# Reshaping a minibinder against a Nocardioides winged helix domain

Target sequence: MLEVQDIRIDPATRRAWKGGDEVVLSRKEFDLVHALISRAGDIVTRDELMRDVWHTTFWTSSKTIDVHLGWVRRKLGDDSRRPHLITTIRGQGLRFEKEAPATKV

Starting binder: SEEERREKLRMIALAKEALENIEKYSEEQLKKRAEYFEKEMERMAKREPPNALLLRVAELVSEFLERAQRVVLRRRAEQ

The target was a winged helix-turn-helix domain-containing protein from an unclassified Nocardioides, possibly just one domain of it. The site combined a loop, H55 to S62, with helical surface bearing W54, K63, T64, V67 and W71. The 79-residue binder met it with its second and third helices and the loop between them. All structures and binding effects here came from a prediction model, so they are plausible estimates rather than measurements.

## 1. Position 58

The first substitution was A to N at position 58, where the alanine rested against target W71. Predicted affinity was much lower. The asparagine still touched W71 and hydrogen-bonded to target H68, but binder S62 and E66 lost hold of target W54. The larger side chain probably disturbed a close fit.

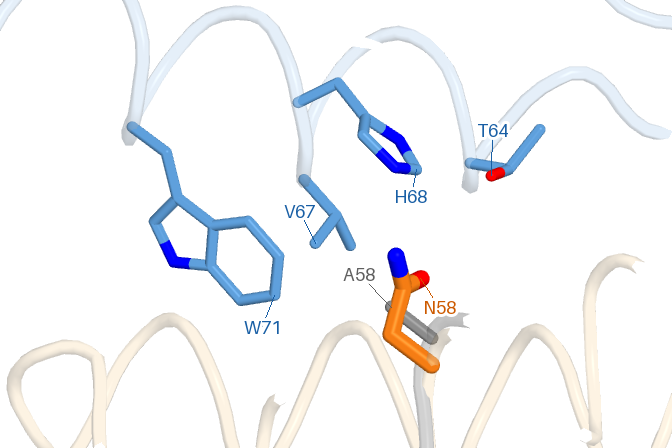
A to N at position 58, with the old side chain gray, the new one orange, and target T64, V67, H68 and W71 blue. Only one of the repeated predictions is pictured each time, with dashes for its possible hydrogen bonds; the text follows the consensus of the predictions, so the two can differ.

## 2. Position 65

Next came L to F at position 65. The leucine lay against target W59 and hydrogen-bonded to it through the backbone. The variant fell far behind in the prediction. The phenylalanine touched target T64 and lost both interactions with W59, suggesting that the ring did not fit the leucine's space.

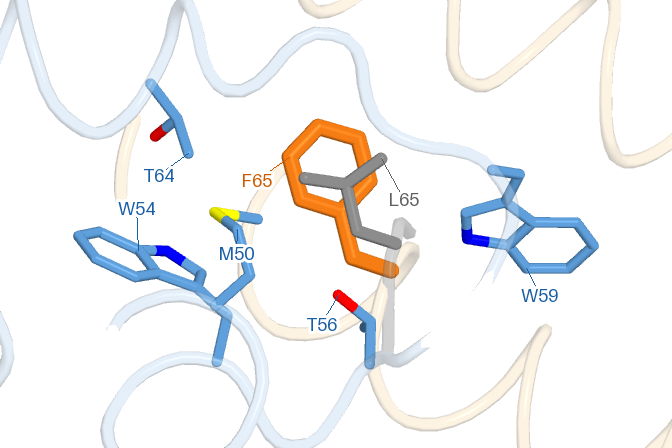
L to F at position 65, with target M50, W54, W59 and T64.

## 3. Positions 50 and 55

This step paired P to Q at position 50 with L to E at position 55. The proline sat against target W71 and R74, while the leucine only grazed target S26 and W71. Predicted affinity was higher, and this became the current lead. The glutamine kept W71 and added a hydrogen bond to target E29, while the glutamate stayed peripheral. That bond was a plausible cause, though the substitutions were not separated.

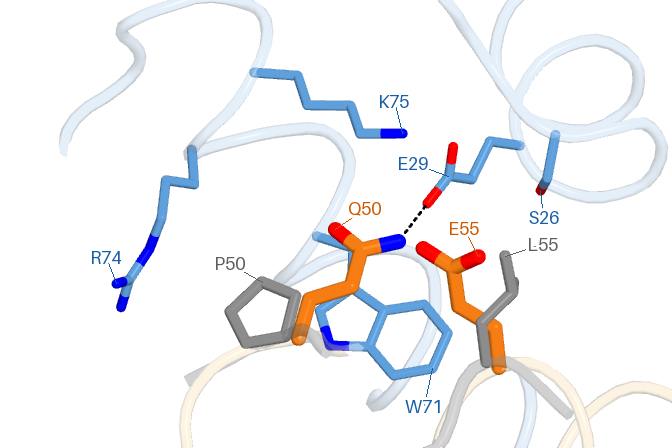
P to Q at position 50 and L to E at position 55, with target E29, W71, R74 and K75.

## 4. Positions 55 and 65

E to Y at position 55, which had brushed target W71, accompanied L to F at position 65, the partner of target W59. By the model, this design was far less likely to bind. The tyrosine settled on W71, but binder Q50 lost both W71 and target E29. The phenylalanine again left W59, this time for target W54 and T64, and may alone have explained the loss.

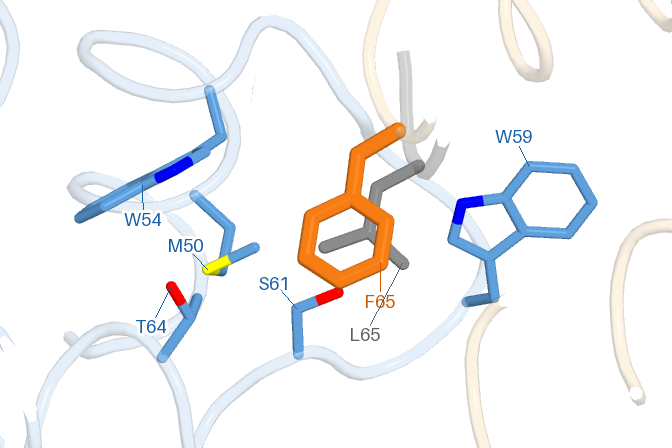
L to F at position 65, with target W54, W59 and T64.

## 5. Position 42

E to A at position 42 replaced a glutamate that formed a salt bridge with target K63 and lay near the like-charged target D66. Predicted affinity was essentially unchanged, and the current lead stayed. The alanine still touched K63, and losing an attraction together with a repulsion may have evened out.

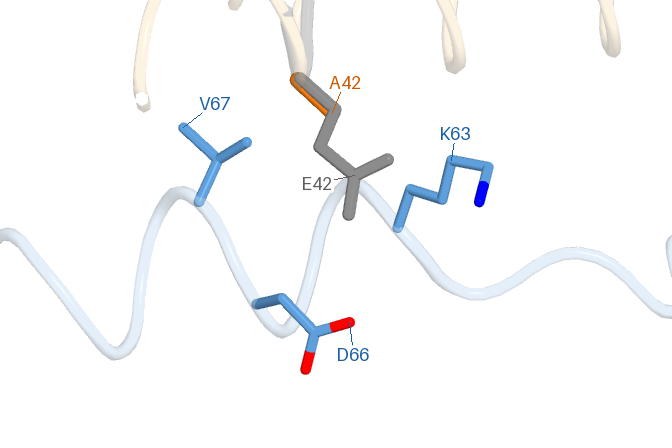
E to A at position 42, with target K63, D66 and V67.

## 6. Positions 58, 62 and 65

The substitutions were A to P at position 58, S to I at position 62 and L to Y at position 65. The old residues contacted target W71, W54 and W59 respectively, the serine by a hydrogen bond. The design came out far behind in the prediction, and the model could not place it reliably. A proline within a helix, a lost hydroxyl and another ring at 65 were all possible causes.

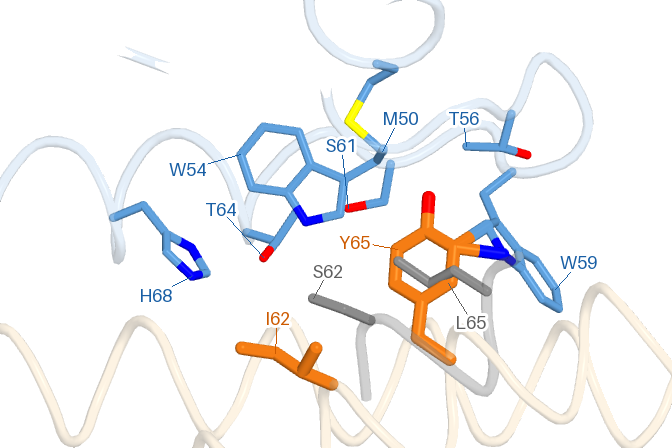
L to Y at position 65 and S to I at position 62, with target W54, W59, T64 and H68.

## 7. Positions 38, 42 and 50

This step combined E to F at position 38, E to Q at position 42 and Q to M at position 50. Binder E38 hydrogen-bonded to target S61 and the backbone of K63 and T64, while binder E42 paired with target K63 and binder Q50 with target E29. Predicted affinity was far lower, with no trustworthy binding arrangement. Since alanine had been tolerated at 42, the lost polar groups at 38 and 50 were the likelier causes.

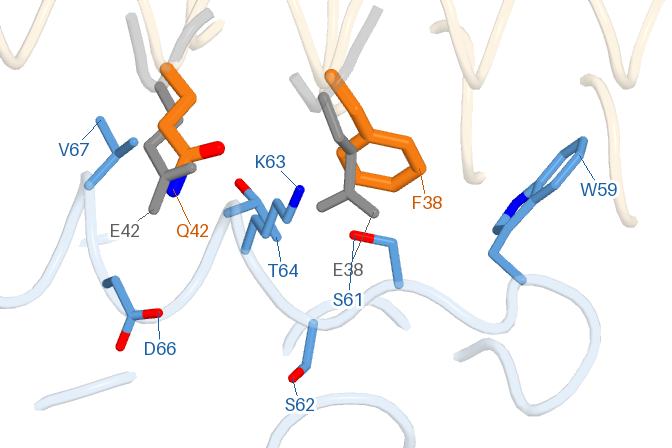
E to F at position 38 and E to Q at position 42, with target S61, K63, T64 and D66.

## 8. Position 68

A to G at position 68 removed a methyl group that lay against target W59. The variant came out ahead in the prediction and became the current lead. The glycine hardly touched W59, but binder L30 now reached it. Glycine usually costs helix stability, yet here the extra room may have let the tryptophan nestle between the binder's helices.

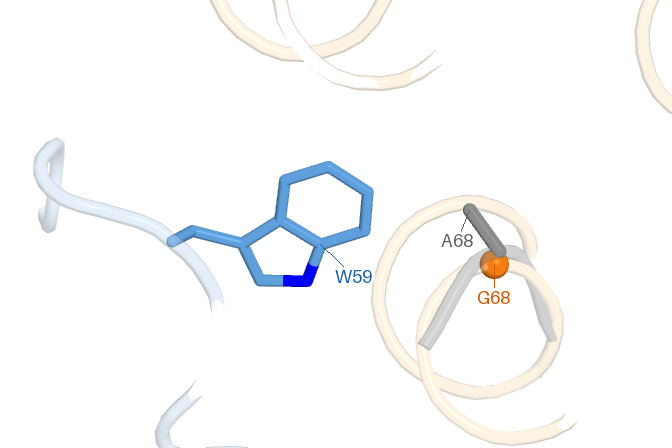
A to G at position 68, with target W59.

## 9. Positions 38, 55 and 72

E to Y at position 38 came with E to Q at position 55 and V to E at position 72. Binder E38 hydrogen-bonded to target S61, K63 and T64, binder E55 skimmed target W71, and binder V72 touched target F58. The model rated binding far less likely. The tyrosine bonded to the S61 backbone but lost the bonds to K63 and T64, while the glutamine remained marginal. The new glutamate put a charge against the F58 ring, so either it or the tyrosine could have been costly.

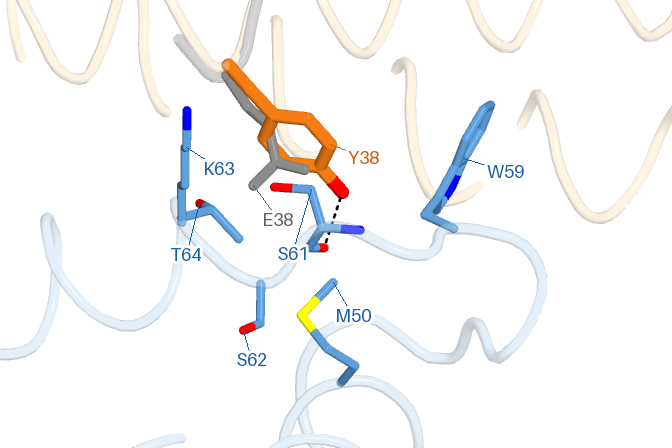
E to Y at position 38, with target S61, K63 and T64.

## 10. Positions 38 and 62

Here the substitutions were E to D at position 38, which engaged target S61, K63 and T64, and S to D at position 62, which hydrogen-bonded to target W54. Predicted affinity was lower. The shorter D38 kept its backbone bonds to K63 and T64 but lost S61. Binder D62 bonded to target W54, T64 and H68, though the cost of burying a carboxylate may have outweighed those bonds.

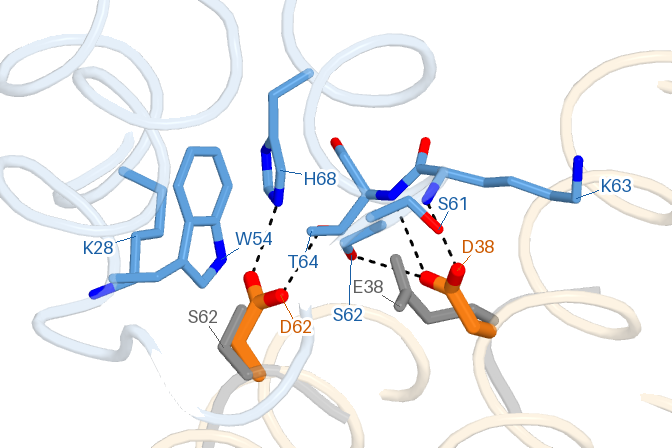
E to D at position 38 and S to D at position 62, with target W54, S61, K63, T64 and H68.

## 11. Positions 54 and 69

L to M at position 54, against target W71, was paired with Q to Y at position 69. The glutamine hydrogen-bonded to target T56 and the backbone of H55, T57 and F58. The prediction put the variant about level with the current lead, which was kept. The methionine retained W71, and the tyrosine lay along H55, T56 and F58 while bonding to T57. Added packing perhaps offset the lost hydrogen bonds.

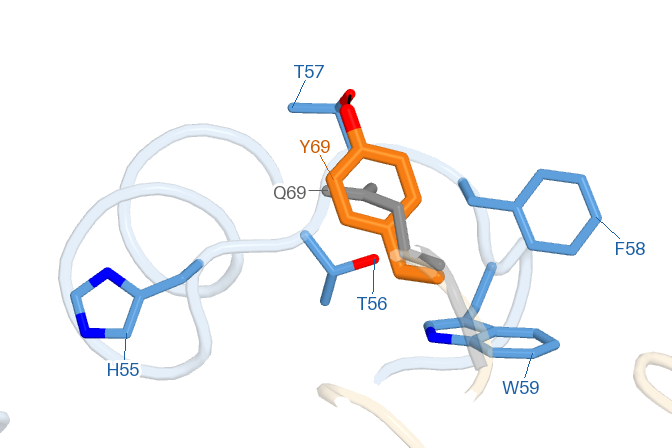
Q to Y at position 69, with target H55, T56, T57 and F58.

## 12. Position 50

Q to I at position 50 replaced the residue that touched target W71 and hydrogen-bonded to target E29. This variant was less likely to bind, by the model. The isoleucine kept W71 but could not make the bond, supporting a role for the amide. Binder E55 also gained a salt bridge to target K75 while approaching the like-charged E29.

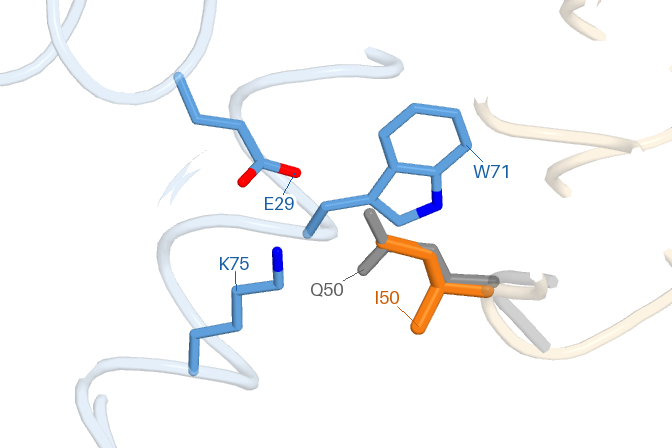
Q to I at position 50, with target E29, W71 and K75.

## 13. Position 29

Q to E at position 29 changed a binder residue with no lasting target contact. Predicted affinity hardly moved, and the current lead remained. The glutamate also stayed clear of the target, which presumably explained the indifference.

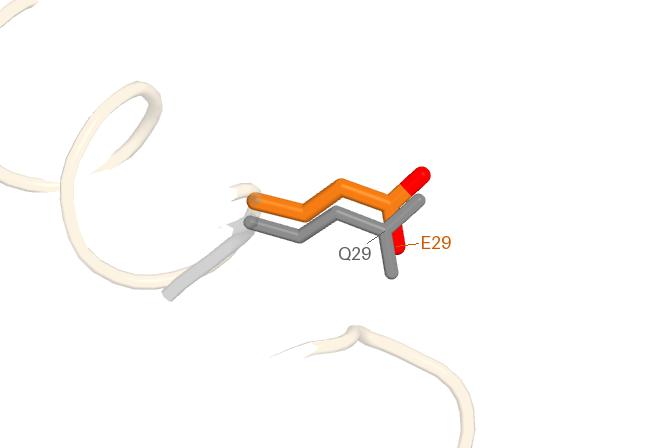
Q to E at position 29, with no target residue near enough to draw.

## 14. Positions 38, 55 and 69

This step brought E to Q at position 38, E to D at position 55 and Q to N at position 69. The old residues respectively bonded to target S61, K63 and T64, grazed target W71, and bonded along target H55 to F58. The design came out ahead in the prediction and became the current lead.

Binder Q38 bonded to the backbone of S61, K63 and T64, and the shorter N69 preserved the loop hydrogen bonds. Binder L65 added target T64 and binder R76 added target F58, hinting at a closer fit. The gain came despite binder D55 lying near the like-charged target E29, and no single substitution could be credited.

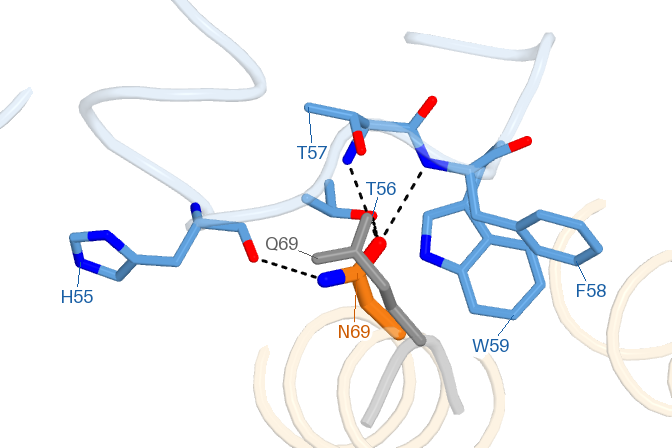
Q to N at position 69, with target H55, T56, T57 and F58.

## 15. Positions 50 and 69

Q to E at position 50 was combined with N to I at position 69, replacing the amides that bonded to target E29 and to the target's H55 to F58 loop. Predicted affinity dropped sharply. The glutamate left E29 and target W71 for target R74, plausibly repelled by E29. The isoleucine touched target T56 and F58 without hydrogen bonding, so either change could have contributed.

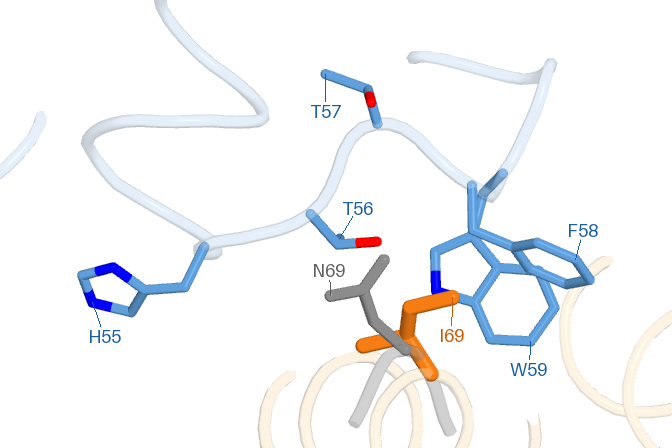
N to I at position 69, with target H55, T56, T57 and F58.

## 16. Position 66

E to P at position 66 replaced a glutamate that formed a salt bridge with target K28 and leaned on target W54. The result was far behind in the prediction, and its placement on the target was uncertain. Besides removing the charge, proline probably distorted the binder's third helix.

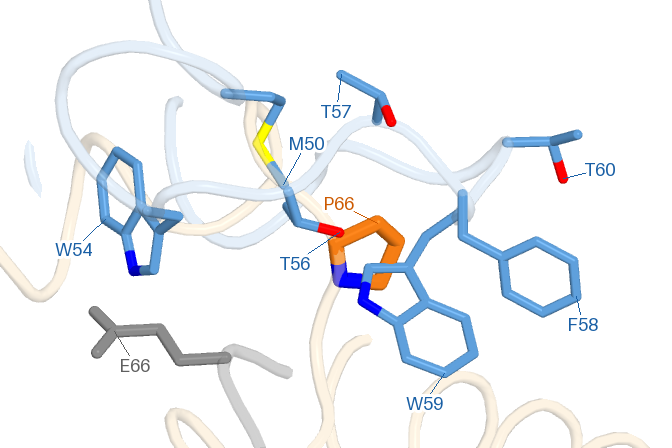
E to P at position 66, laid onto the earlier design's pose, with target W54, T56, F58 and W59.

## 17. Positions 50 and 69

Q to E at position 50, the partner of target E29, came with N to F at position 69, which bonded along the target loop. By the model, binding was much less likely. The glutamate only skimmed target W71, R74 and K75. The phenylalanine covered target H55, T56 and F58 but lacked the hydroxyl of the tolerated tyrosine. Since step 15 shared the glutamate, it may have driven both losses.

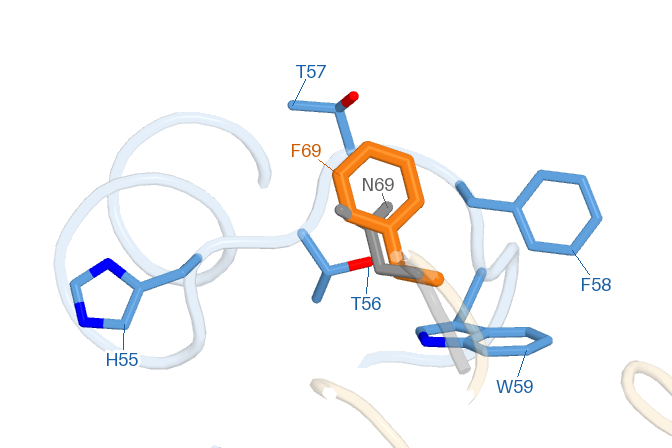
N to F at position 69, with target H55, T56, T57 and F58.

## What this target wants

The best design came from step 14 and carried Q38, Q50, D55, G68 and N69. Its predicted affinity was far higher than the starting binder's, and its interface was modelled with confidence.

Final binder: SEEERREKLRMIALAKEALENIEKYSEEQLKKRAEYFQKEMERMAKREPQNALLDRVAELVSEFLERGNRVVLRRRAEQ

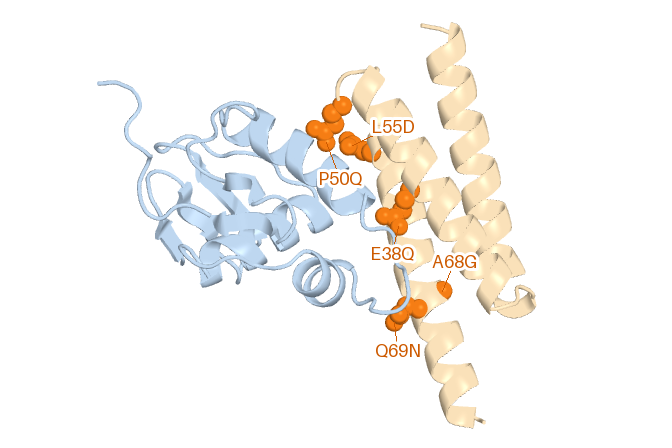
The final complex, with the target pale blue, the binder pale orange and side chains differing from the start as orange spheres.

The predictions favored a close, mostly nonpolar fit around the target's exposed aromatics. Binder L30, K31, A34 and L65 surrounded target W59, with glycine preferred to alanine at 68. Binder L54 and a small A58 met target W71, V72 and R76 met target F58, and M41 and A45 covered target V67.

Among polar contacts, the predictions favored neutral amides: binder Q50 for target E29 and, with evidence only from a combined step, Q38 for the target backbone at S61, K63 and T64 and N69 for the H55 to F58 loop. Binder S62 and E66 held target W54 and K28, while binder positions 29 and 42 tolerated the changes tried.

The model disfavored phenylalanine at binder position 65, asparagine at 58, isoleucine at 50 and proline in the third helix. Rings at 38, aspartate at 62, glutamate at 50 or 72, and purely hydrophobic residues at 69 also looked worth avoiding, though each was tested only alongside other substitutions.